Interviewer: A lone tryptophan sits among the acidic and hydrophobic residues of this site on a DUF3783 domain-containing protein.

The target sequence is: MKARIHPAAPIALVWNFTPETSGWPALAAACKEAGLELRQVGSAEAGVNVGRLCGIPGSSDAALLLHLEPDAYPPALILYGLAEPALDRLLAALRGSGVRLPLKAVVTPTNQKWPLCELLAELTAERQALENPGS

The starting 72-residue minibinder is: MSEEEILRNLAKLAERLIKKYPEVREYVEKGDKEKLRKFLYYSDSPLGDIFPESYLDEFVEITIEEYKKMYQ

Computed backbone of the complex, before any changes:
């Protein structure tokens, strides 16, 4: 049972980043300090709406049927439920640790309605637009 | 990366966010720079990773200008 779909609990979803990934202890420690439940998401979650994954009440039950390999997108961290001071401390801790999470987002009223794969694709497109010279 | 390139890339990102996020359009329309600033800082990973966080205030102004070009 996925006990982490309860409403109101702060949660971090992490894509393409596992306990074997360099930097996992730093991420886990930062999340623990911030009061975040840290949850790995993968192919089984890719078609599920972000709000549902975060346990937001009223989130859609609709899910896309798809299989998505972890390396389809860079490592991503998706944050729900932190107050700004805790969010600031988390982001500062991650920057100071050197952990590599190229995609980061907070859950918003708009993106919570997207399937996870759509949010990952959007974050990837945003980063590519900034990183590709001459694009 | 030169300052001109940073600002140009922030304008491209702003245009994308304006199109994808009704929240951004709302904050610009209502003149709520504080909520816009928070959205730009927290909802997008590039500041502090690709660009210095010191560009956040400029990113806010760029987003307002891009909105005007698109809708006014």
């Amino acid at each position: 049972m996925k006990a982490r779909i309860h409403p109101a609990a702060p949660i971090a979803l992490v894509w393409n980043f596992t306990p074997e990934t360099s930097g996992w202890p730093a991420l886990a420690a930062a999340c623990k300090e911030a009061g975040l439940e840290l949850r790995q998401v993968g192919s089984a979650e890719a078609g599920v709406n972000v709000g549902r994954l975060c346990g937001i009440p009223g989130s859609s039950d609709a899910a896309l049927l798809l299989h998505l390999e972890p390396d389809a997108y860079p490592p991503a961290l998706i944050l729900y439920g932190l107050a700004e001071p805790a969010l600031d401390r988390l982001l500062a801790a991650l920057r100071g640790s050197g952990v590599r999470l190229p995609l980061k987002a907070v859950v918003t009223p708009t993106n919570q309605k997207w399937p996870l794969c759509e949010l990952l694709a959007e974050l990837t497109a945003e980063r590519q637009a900034l990183e590709n010279p001459g694009s | 990366m030169s300052e001109e390139e940073i600002l140009r890339n922030l304008a491209k990102l702003a245009e994308r966010l304006i199109k994808k996020y009704p929240e951004v359009r709302e904050y610009v329309e209502k003149g709520d720079k504080e909520k816009l600033r928070k959205f730009l800082y927290y909802s997008d990973s590039p500041l502090g990773d690709i660009f210095p966080e010191s560009y956040l205030d400029e990113f806010v102004e760029i987003t307002i200008e891009e909105y005007k070009k698109m809708y006014q």

How do they meet?

Designer: The structures and binding effects may be plausible, but all are computed, not measured. The binder's first helix lies along target Glu122, Glu126 and Leu130, its Lys20 and Tyr21 touch target Trp114, and its third helix reaches target Leu87 and Leu91. Each trial makes substitutions in the reference, meaning the best binder so far.

Interviewer: What do glutamate in place of Tyr41, asparagine in place of Tyr42, valine in place of Ser45 and glutamate in place of Asp49 do to binding?

Designer: They greatly weaken predicted binding. In the reference, Tyr41 hydrogen-bonds to target Arg95, Tyr42 covers target Leu87 and Leu91, and Asp49 pairs with target Arg127. Losing both rings may be costly, but the variant cannot be placed reliably, so its contacts are unknown.

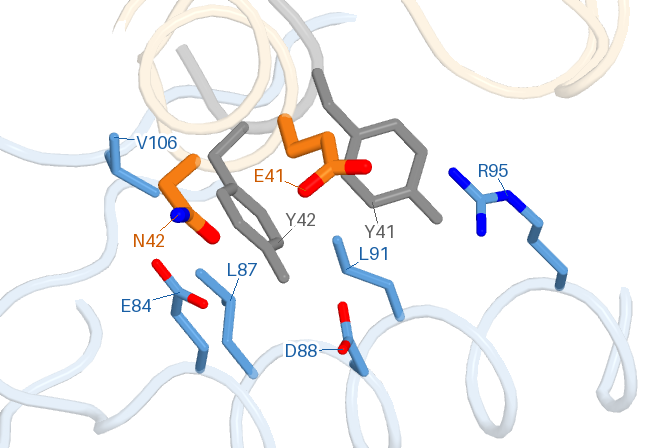
Asparagine in place of Tyr42 and glutamate in place of Tyr41, overlaid on the reference pose, with old side chains gray, new ones orange and target residues, including Leu91 and Arg95, blue. Dashes in these pictures mark polar contacts in a single prediction; some don't hold up in repeat predictions, and the text doesn't count them.

Interviewer: Describe how a variant binds with arginine in place of both Glu23 and Tyr42, methionine in place of Asp49 and leucine in place of Glu53.

Designer: It is predicted to bind far more weakly than the reference. The old side chains supply hydrogen bonds to target Thr108, Thr110 and Asp88, and salt bridges to target Arg127 and Arg95. No dependable pose emerges, and no single substitution can be blamed.

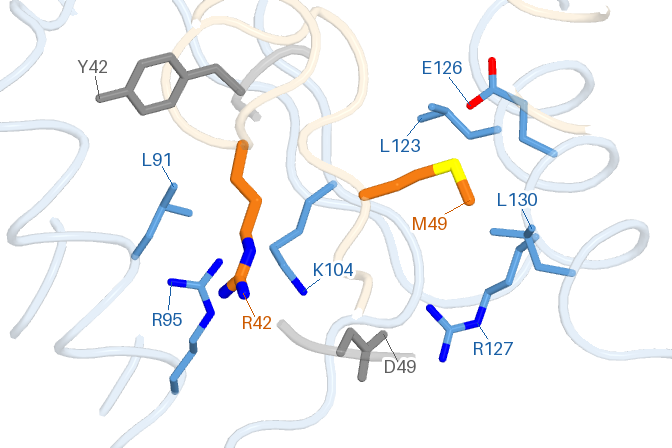
Arginine in place of Tyr42 and methionine in place of Asp49, overlaid on the reference pose near target Leu91 and Arg127.

Interviewer: With valine in place of Leu17, does binding go down?

Designer: Yes, predicted binding goes down. Either side chain only grazes target Glu126, so the contacts don't explain it. Valine's poorer fit to helices might contribute.

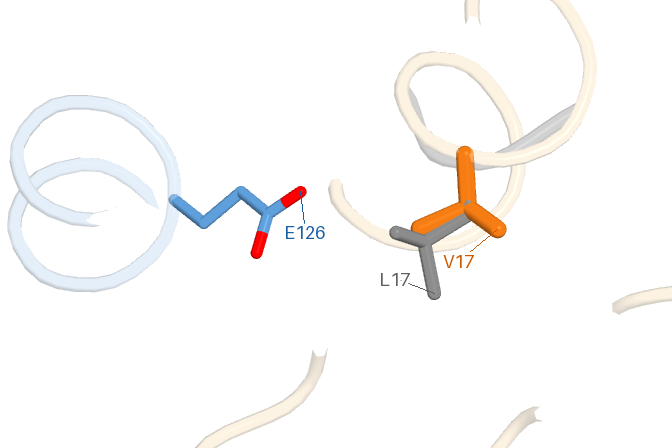
Valine in place of Leu17, beside target Glu126.

Interviewer: How would binding shift with isoleucine in place of Leu13 and methionine in place of Lys20?

Designer: It is expected to stay about level, so the starting design remains the reference. Ile13 keeps target Leu130 but loses target Glu126. Met20 still rests against target Trp114 and Glu122 without lysine's salt bridge to target Glu118, suggesting that bridge is dispensable.

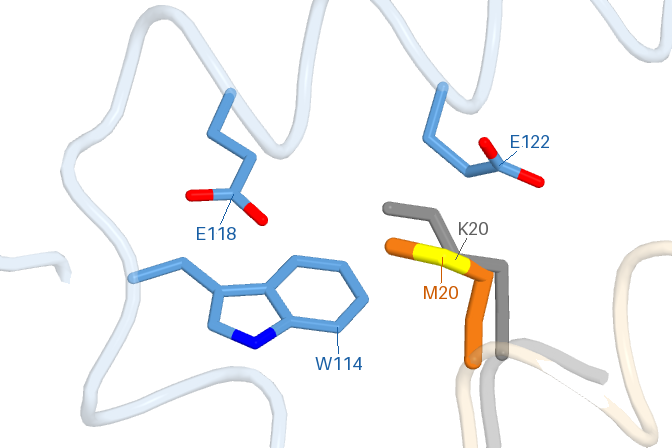
Methionine in place of Lys20, with target Trp114, Glu118 and Glu122.

Interviewer: What do arginine in place of Ser43 and phenylalanine in place of Gly48 do?

Designer: They strengthen predicted binding, and both carry forward. Serine hardly reaches the target, whereas the long, positive Arg43 forms a salt bridge with target Glu126. Position 48 makes no lasting contact before or after. The bridge is a plausible cause, though the trial doesn't separate the substitutions.

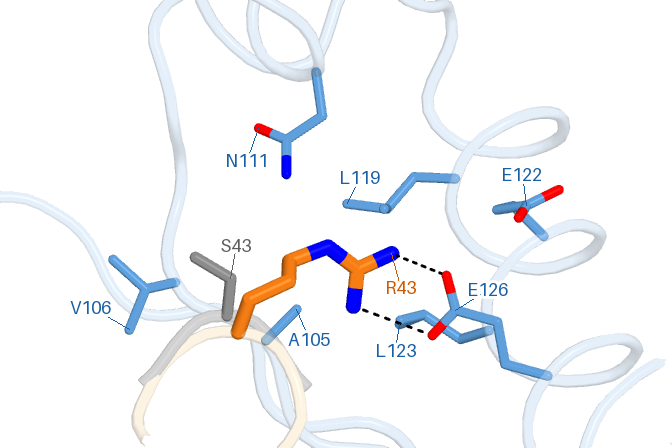
Arginine in place of Ser43, near target Val106 and Glu126.

Interviewer: Describe binding with lysine in place of Arg16, tryptophan in place of Tyr21, valine in place of Ile50 and isoleucine in place of Glu53.

Designer: It is modelled as weaker than the reference. Lys16 retains the salt bridge to target Glu122. Trp21 packs much as tyrosine does, but hydrogen-bonds to target Glu126 instead of Asn111, while the smaller Val50 loses target Arg127 and Glu131. Either could matter; position 53 has no stable contact in either design.

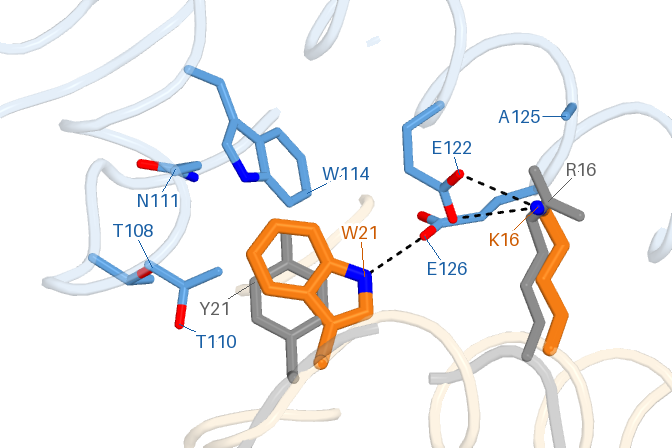
Tryptophan in place of Tyr21 and lysine in place of Arg16, with target Asn111, Trp114, Glu122 and Glu126.

Interviewer: Does binding fall with tyrosine in place of Pro46?

Designer: Yes, it falls in the prediction. Proline touches target Lys104, and tyrosine adds target Leu101, Pro102 and Arg127. However, binder Tyr21 loses target Asn111 and binder Ile50 loses target Leu130. The bulky ring seems to gain local contact at the expense of the wider fit.

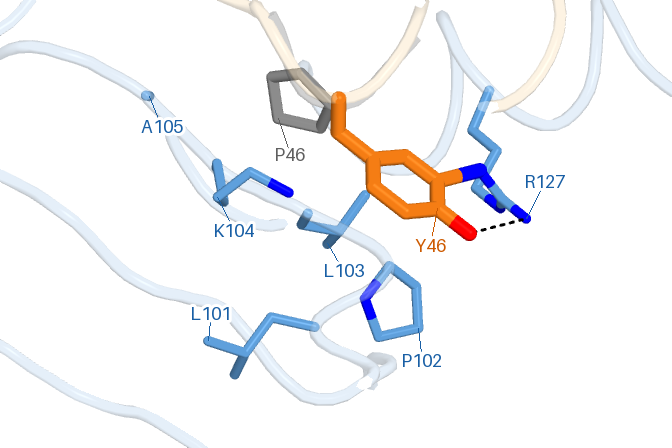
Tyrosine in place of Pro46, among target Leu101, Pro102, Lys104 and Arg127.

Interviewer: How would binding shift with serine in place of Pro22?

Designer: It is expected to strengthen, and Ser22 joins the reference. Proline merely rests against target Thr110, while serine hydrogen-bonds to it. A small polar side chain probably suits that threonine's hydroxyl better.

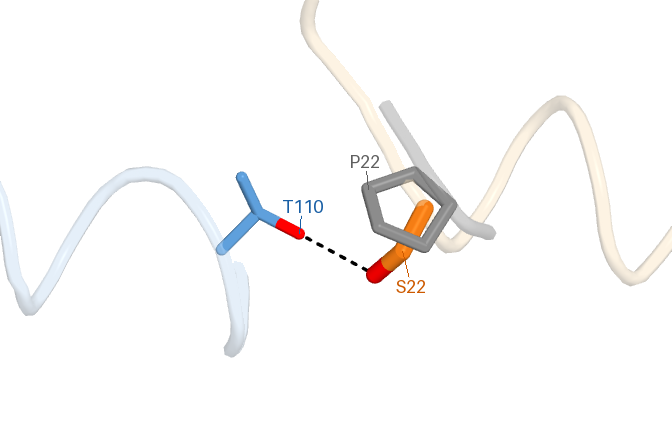
Serine in place of Pro22, beside target Thr110.

Interviewer: What does leucine in place of Glu23 do?

Designer: It sharply weakens computed binding. Glutamate hydrogen-bonds to target Thr108 and Thr110, including the latter's backbone. Leucine's side chain cannot accept those bonds and finds no lasting contact, which suggests this polar network is an anchor.

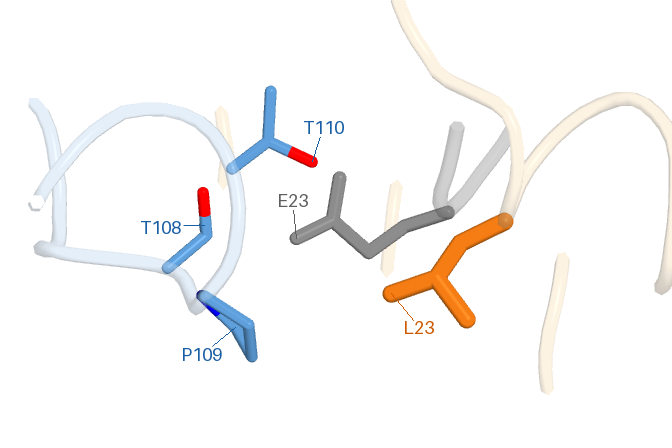
Leucine in place of Glu23, with target Thr108, Pro109 and Thr110.

Interviewer: Describe how the variant with arginine in place of Lys38 compares.

Designer: It is predicted to bind about as the reference does, so lysine stays. Both form a salt bridge with target Glu84, and either positive group apparently serves.

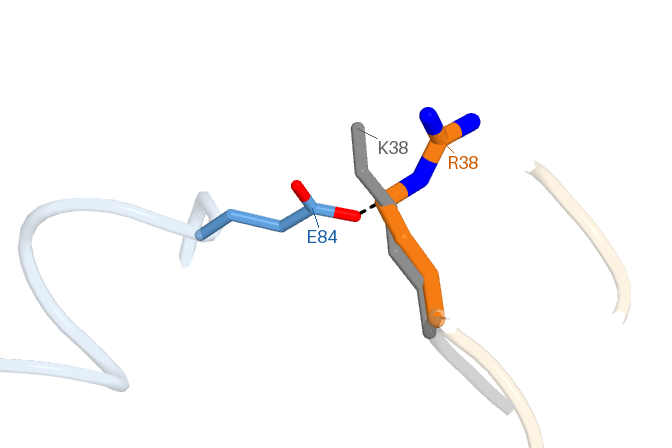
Arginine in place of Lys38, beside target Glu84.

Interviewer: Does binding go down with asparagine in place of Tyr42 alone?

Designer: Yes, modelled binding goes down. Tyrosine spreads across target Glu84, Leu87, Asp88, Leu91 and Val106, hydrogen-bonding to that aspartate. Asparagine reaches only target Leu87, probably leaving this partly hydrophobic patch poorly covered.

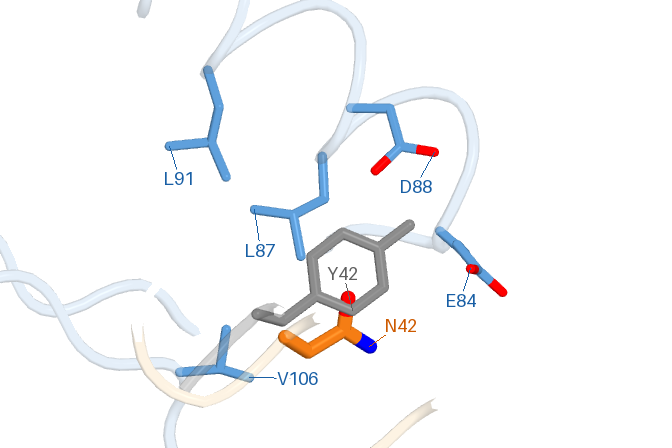
Asparagine in place of Tyr42, with target Leu87, Asp88, Leu91 and Val106.

Interviewer: How would binding shift with glycine in place of Met1, lysine in place of Arg16, glutamate in place of Leu17 and tyrosine in place of Leu47?

Designer: It is expected to weaken greatly. Leu17 lies against target Glu126 in this reference, so glutamate there brings negative charges together. Tyr47 loses leucine's contact with target Arg127, and binder Asn9 lets go of target Leu130. Repulsion may contribute, but it isn't tested alone.

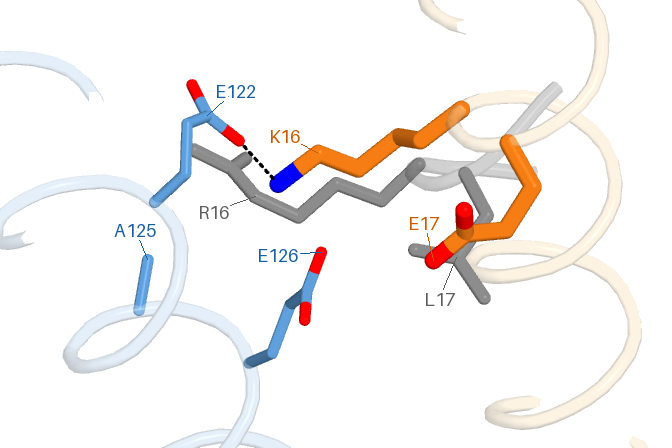
Lysine in place of Arg16 and glutamate in place of Leu17, with target Glu122, Ala125 and Glu126.

Interviewer: What does asparagine in place of Tyr42 do alongside lysine in place of Pro46?

Designer: The pair weakens predicted binding. Asn42 hydrogen-bonds to target Glu84. Where proline touches target Pro102 and Lys104, Lys46 lies across target Leu87 and Leu91 and forms a salt bridge with target Asp88. It takes over some of tyrosine's partners, apparently without making up the loss.

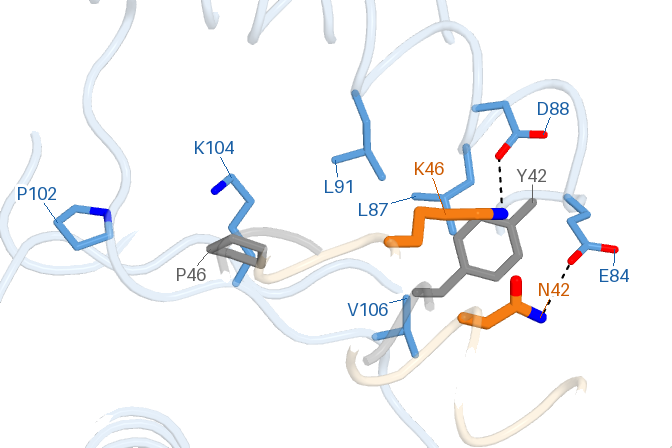
Asparagine in place of Tyr42 and lysine in place of Pro46, with target Glu84, Leu87, Asp88 and Leu91.

Interviewer: Describe binding with that same pair plus valine in place of Asp44 and aspartate in place of Ile50.

Designer: It is predicted to be tighter than the reference, and all four carry forward. Asn42 and Lys46 again engage target Glu84 and Asp88. Val44 has no stable contact but removes a negative charge near target Glu126. The binder shifts, moving its Leu47 from target Leu130 onto target Leu91 and Lys104.

Since the pair alone fares worse, the additions jointly make the difference. Relief of repulsion at position 44 is plausible, although Asp50 trades isoleucine's packing for a like charge near target Glu131.

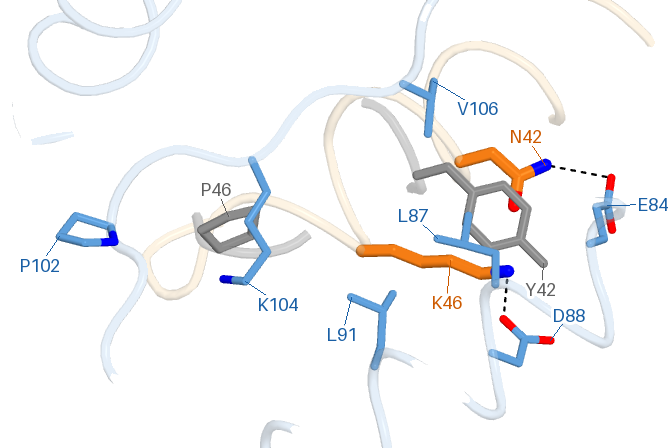
Asparagine in place of Tyr42 and lysine in place of Pro46, with target Glu84, Asp88, Leu91 and Lys104.

Interviewer: Does binding drop with phenylalanine in place of Leu17, arginine in place of Tyr21, histidine in place of Asn42 and serine in place of Phe51?

Designer: Yes, computed binding drops steeply. Phe17 and Arg21 both engage target Glu126, and His42 keeps target Glu84. But tyrosine's contacts with target Thr108, Thr110, Asn111 and Trp114 vanish, binder Ser22 and Glu23 lose some hydrogen bonding to target Thr110, and Ser51 loses target Leu130. Those losses probably outweigh arginine's new salt bridge.

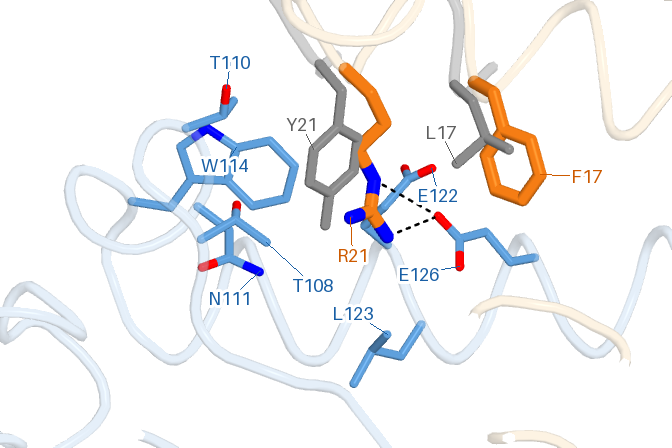
Arginine in place of Tyr21 and phenylalanine in place of Leu17, with target Thr110, Asn111, Trp114 and Glu126.

Interviewer: How would binding shift with phenylalanine in place of both Leu13 and Leu47, asparagine in place of Arg16 and leucine in place of Phe48?

Designer: It is expected to weaken severely. In the reference, Leu13 and Phe48 both contact target Glu126 and Leu130, Leu47 sits against target Leu91, and Arg16 pairs with target Glu122. Reshaping that packing while removing a charge may spoil the fit, but the variant's pose is too uncertain to tell.

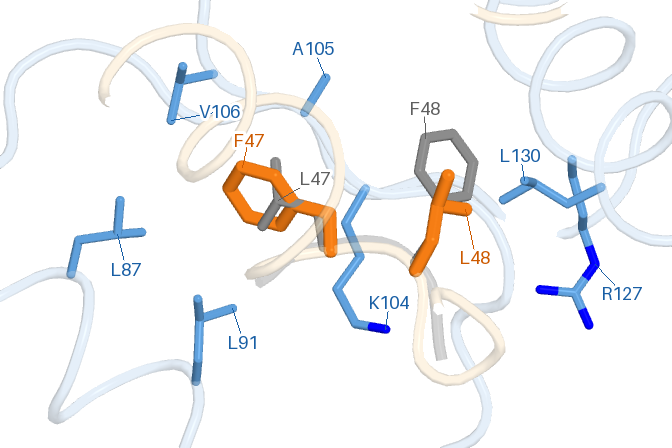
Phenylalanine in place of Leu47 and leucine in place of Phe48, overlaid on the reference pose near target Leu91, Lys104 and Leu130.

Interviewer: What do histidine in place of Lys20, glycine in place of Lys35, glutamate in place of Ser54 and lysine in place of Tyr55 do?

Designer: They strengthen predicted binding, and all are kept. His20 stays against target Trp114, exchanging the salt bridge to target Glu118 for a hydrogen bond to target Glu122. Binder Asn9 regains packing against target Leu130, and binder Leu47's backbone bonds to target Arg127. The other substituted positions make no lasting contact but could act indirectly, so histidine cannot take sole credit.

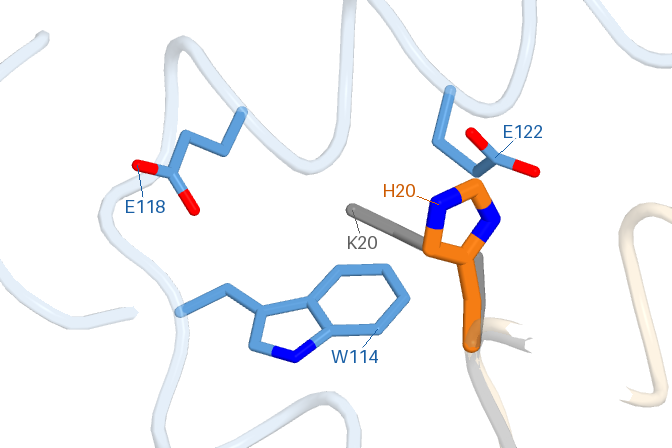
Histidine in place of Lys20, with target Trp114, Glu118 and Glu122.

Interviewer: Describe how the variant with tyrosine in place of Leu13 binds.

Designer: It is modelled to bind far more weakly than the reference. Both residues touch target Glu126 and Leu130, so local contacts don't explain it. Elsewhere, binder Phe39, Leu47 and Phe48 each lose an interaction, hinting that the larger ring disturbs how the binder sits.

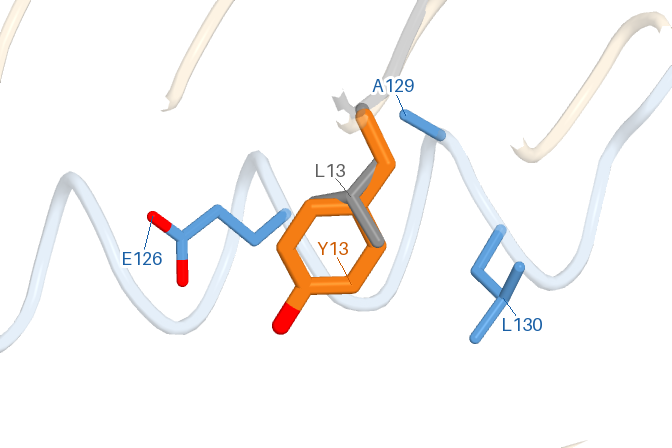
Tyrosine in place of Leu13, with target Glu126, Ala129 and Leu130.

Interviewer: Which design is best overall?

Designer: The one carrying His20, Ser22, Gly35, Asn42, Arg43, Val44, Lys46, Phe48, Asp50, Glu54 and Lys55. Its predicted binding is far better than the start's, and its interface is confidently modelled.

Its sequence is: MSEEEILRNLAKLAERLIKHYSEVREYVEKGDKEGLRKFLYNRVSKLFDDFPEEKLDEFVEITIEEYKKMYQ

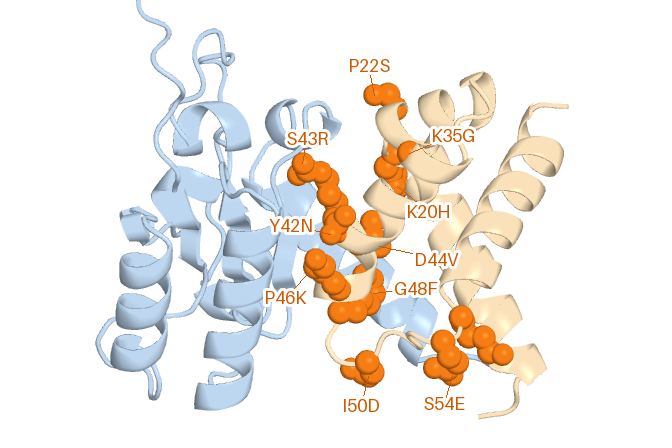
The whole final complex, with the target pale blue, the binder pale orange and side chains that differ from the start as orange spheres.

Interviewer: What does this target want from a binder?

Designer: The predictions favor hydrogen bonding to target Thr108 and Thr110, from a carboxylate at binder position 23 and a small hydroxyl at 22. They also prefer leucine at 13, against target Leu130, and at 17. Single substitutions support each of these.

Evidence from combinations favors tyrosine at 21 and histidine at 20 around target Trp114, with hydrophobic binder Leu47, Phe48 and Phe51 covering the surface from target Leu91 to Leu130. The target's acids suit positive or polar partners: binder Arg16 for target Glu122, binder Lys46 for target Asp88 and binder Asn42 for target Glu84. Those last two binder residues are favored only alongside Val44 and Asp50; otherwise Tyr42 fares better. Binder Arg43 arrives with a salt bridge but ends up against target Val106, so its role depends on the pose.

The predictions argue against tyrosine at 13 or 46, a hydrophobic residue at 23 and, more tentatively, negative charge near target Glu126.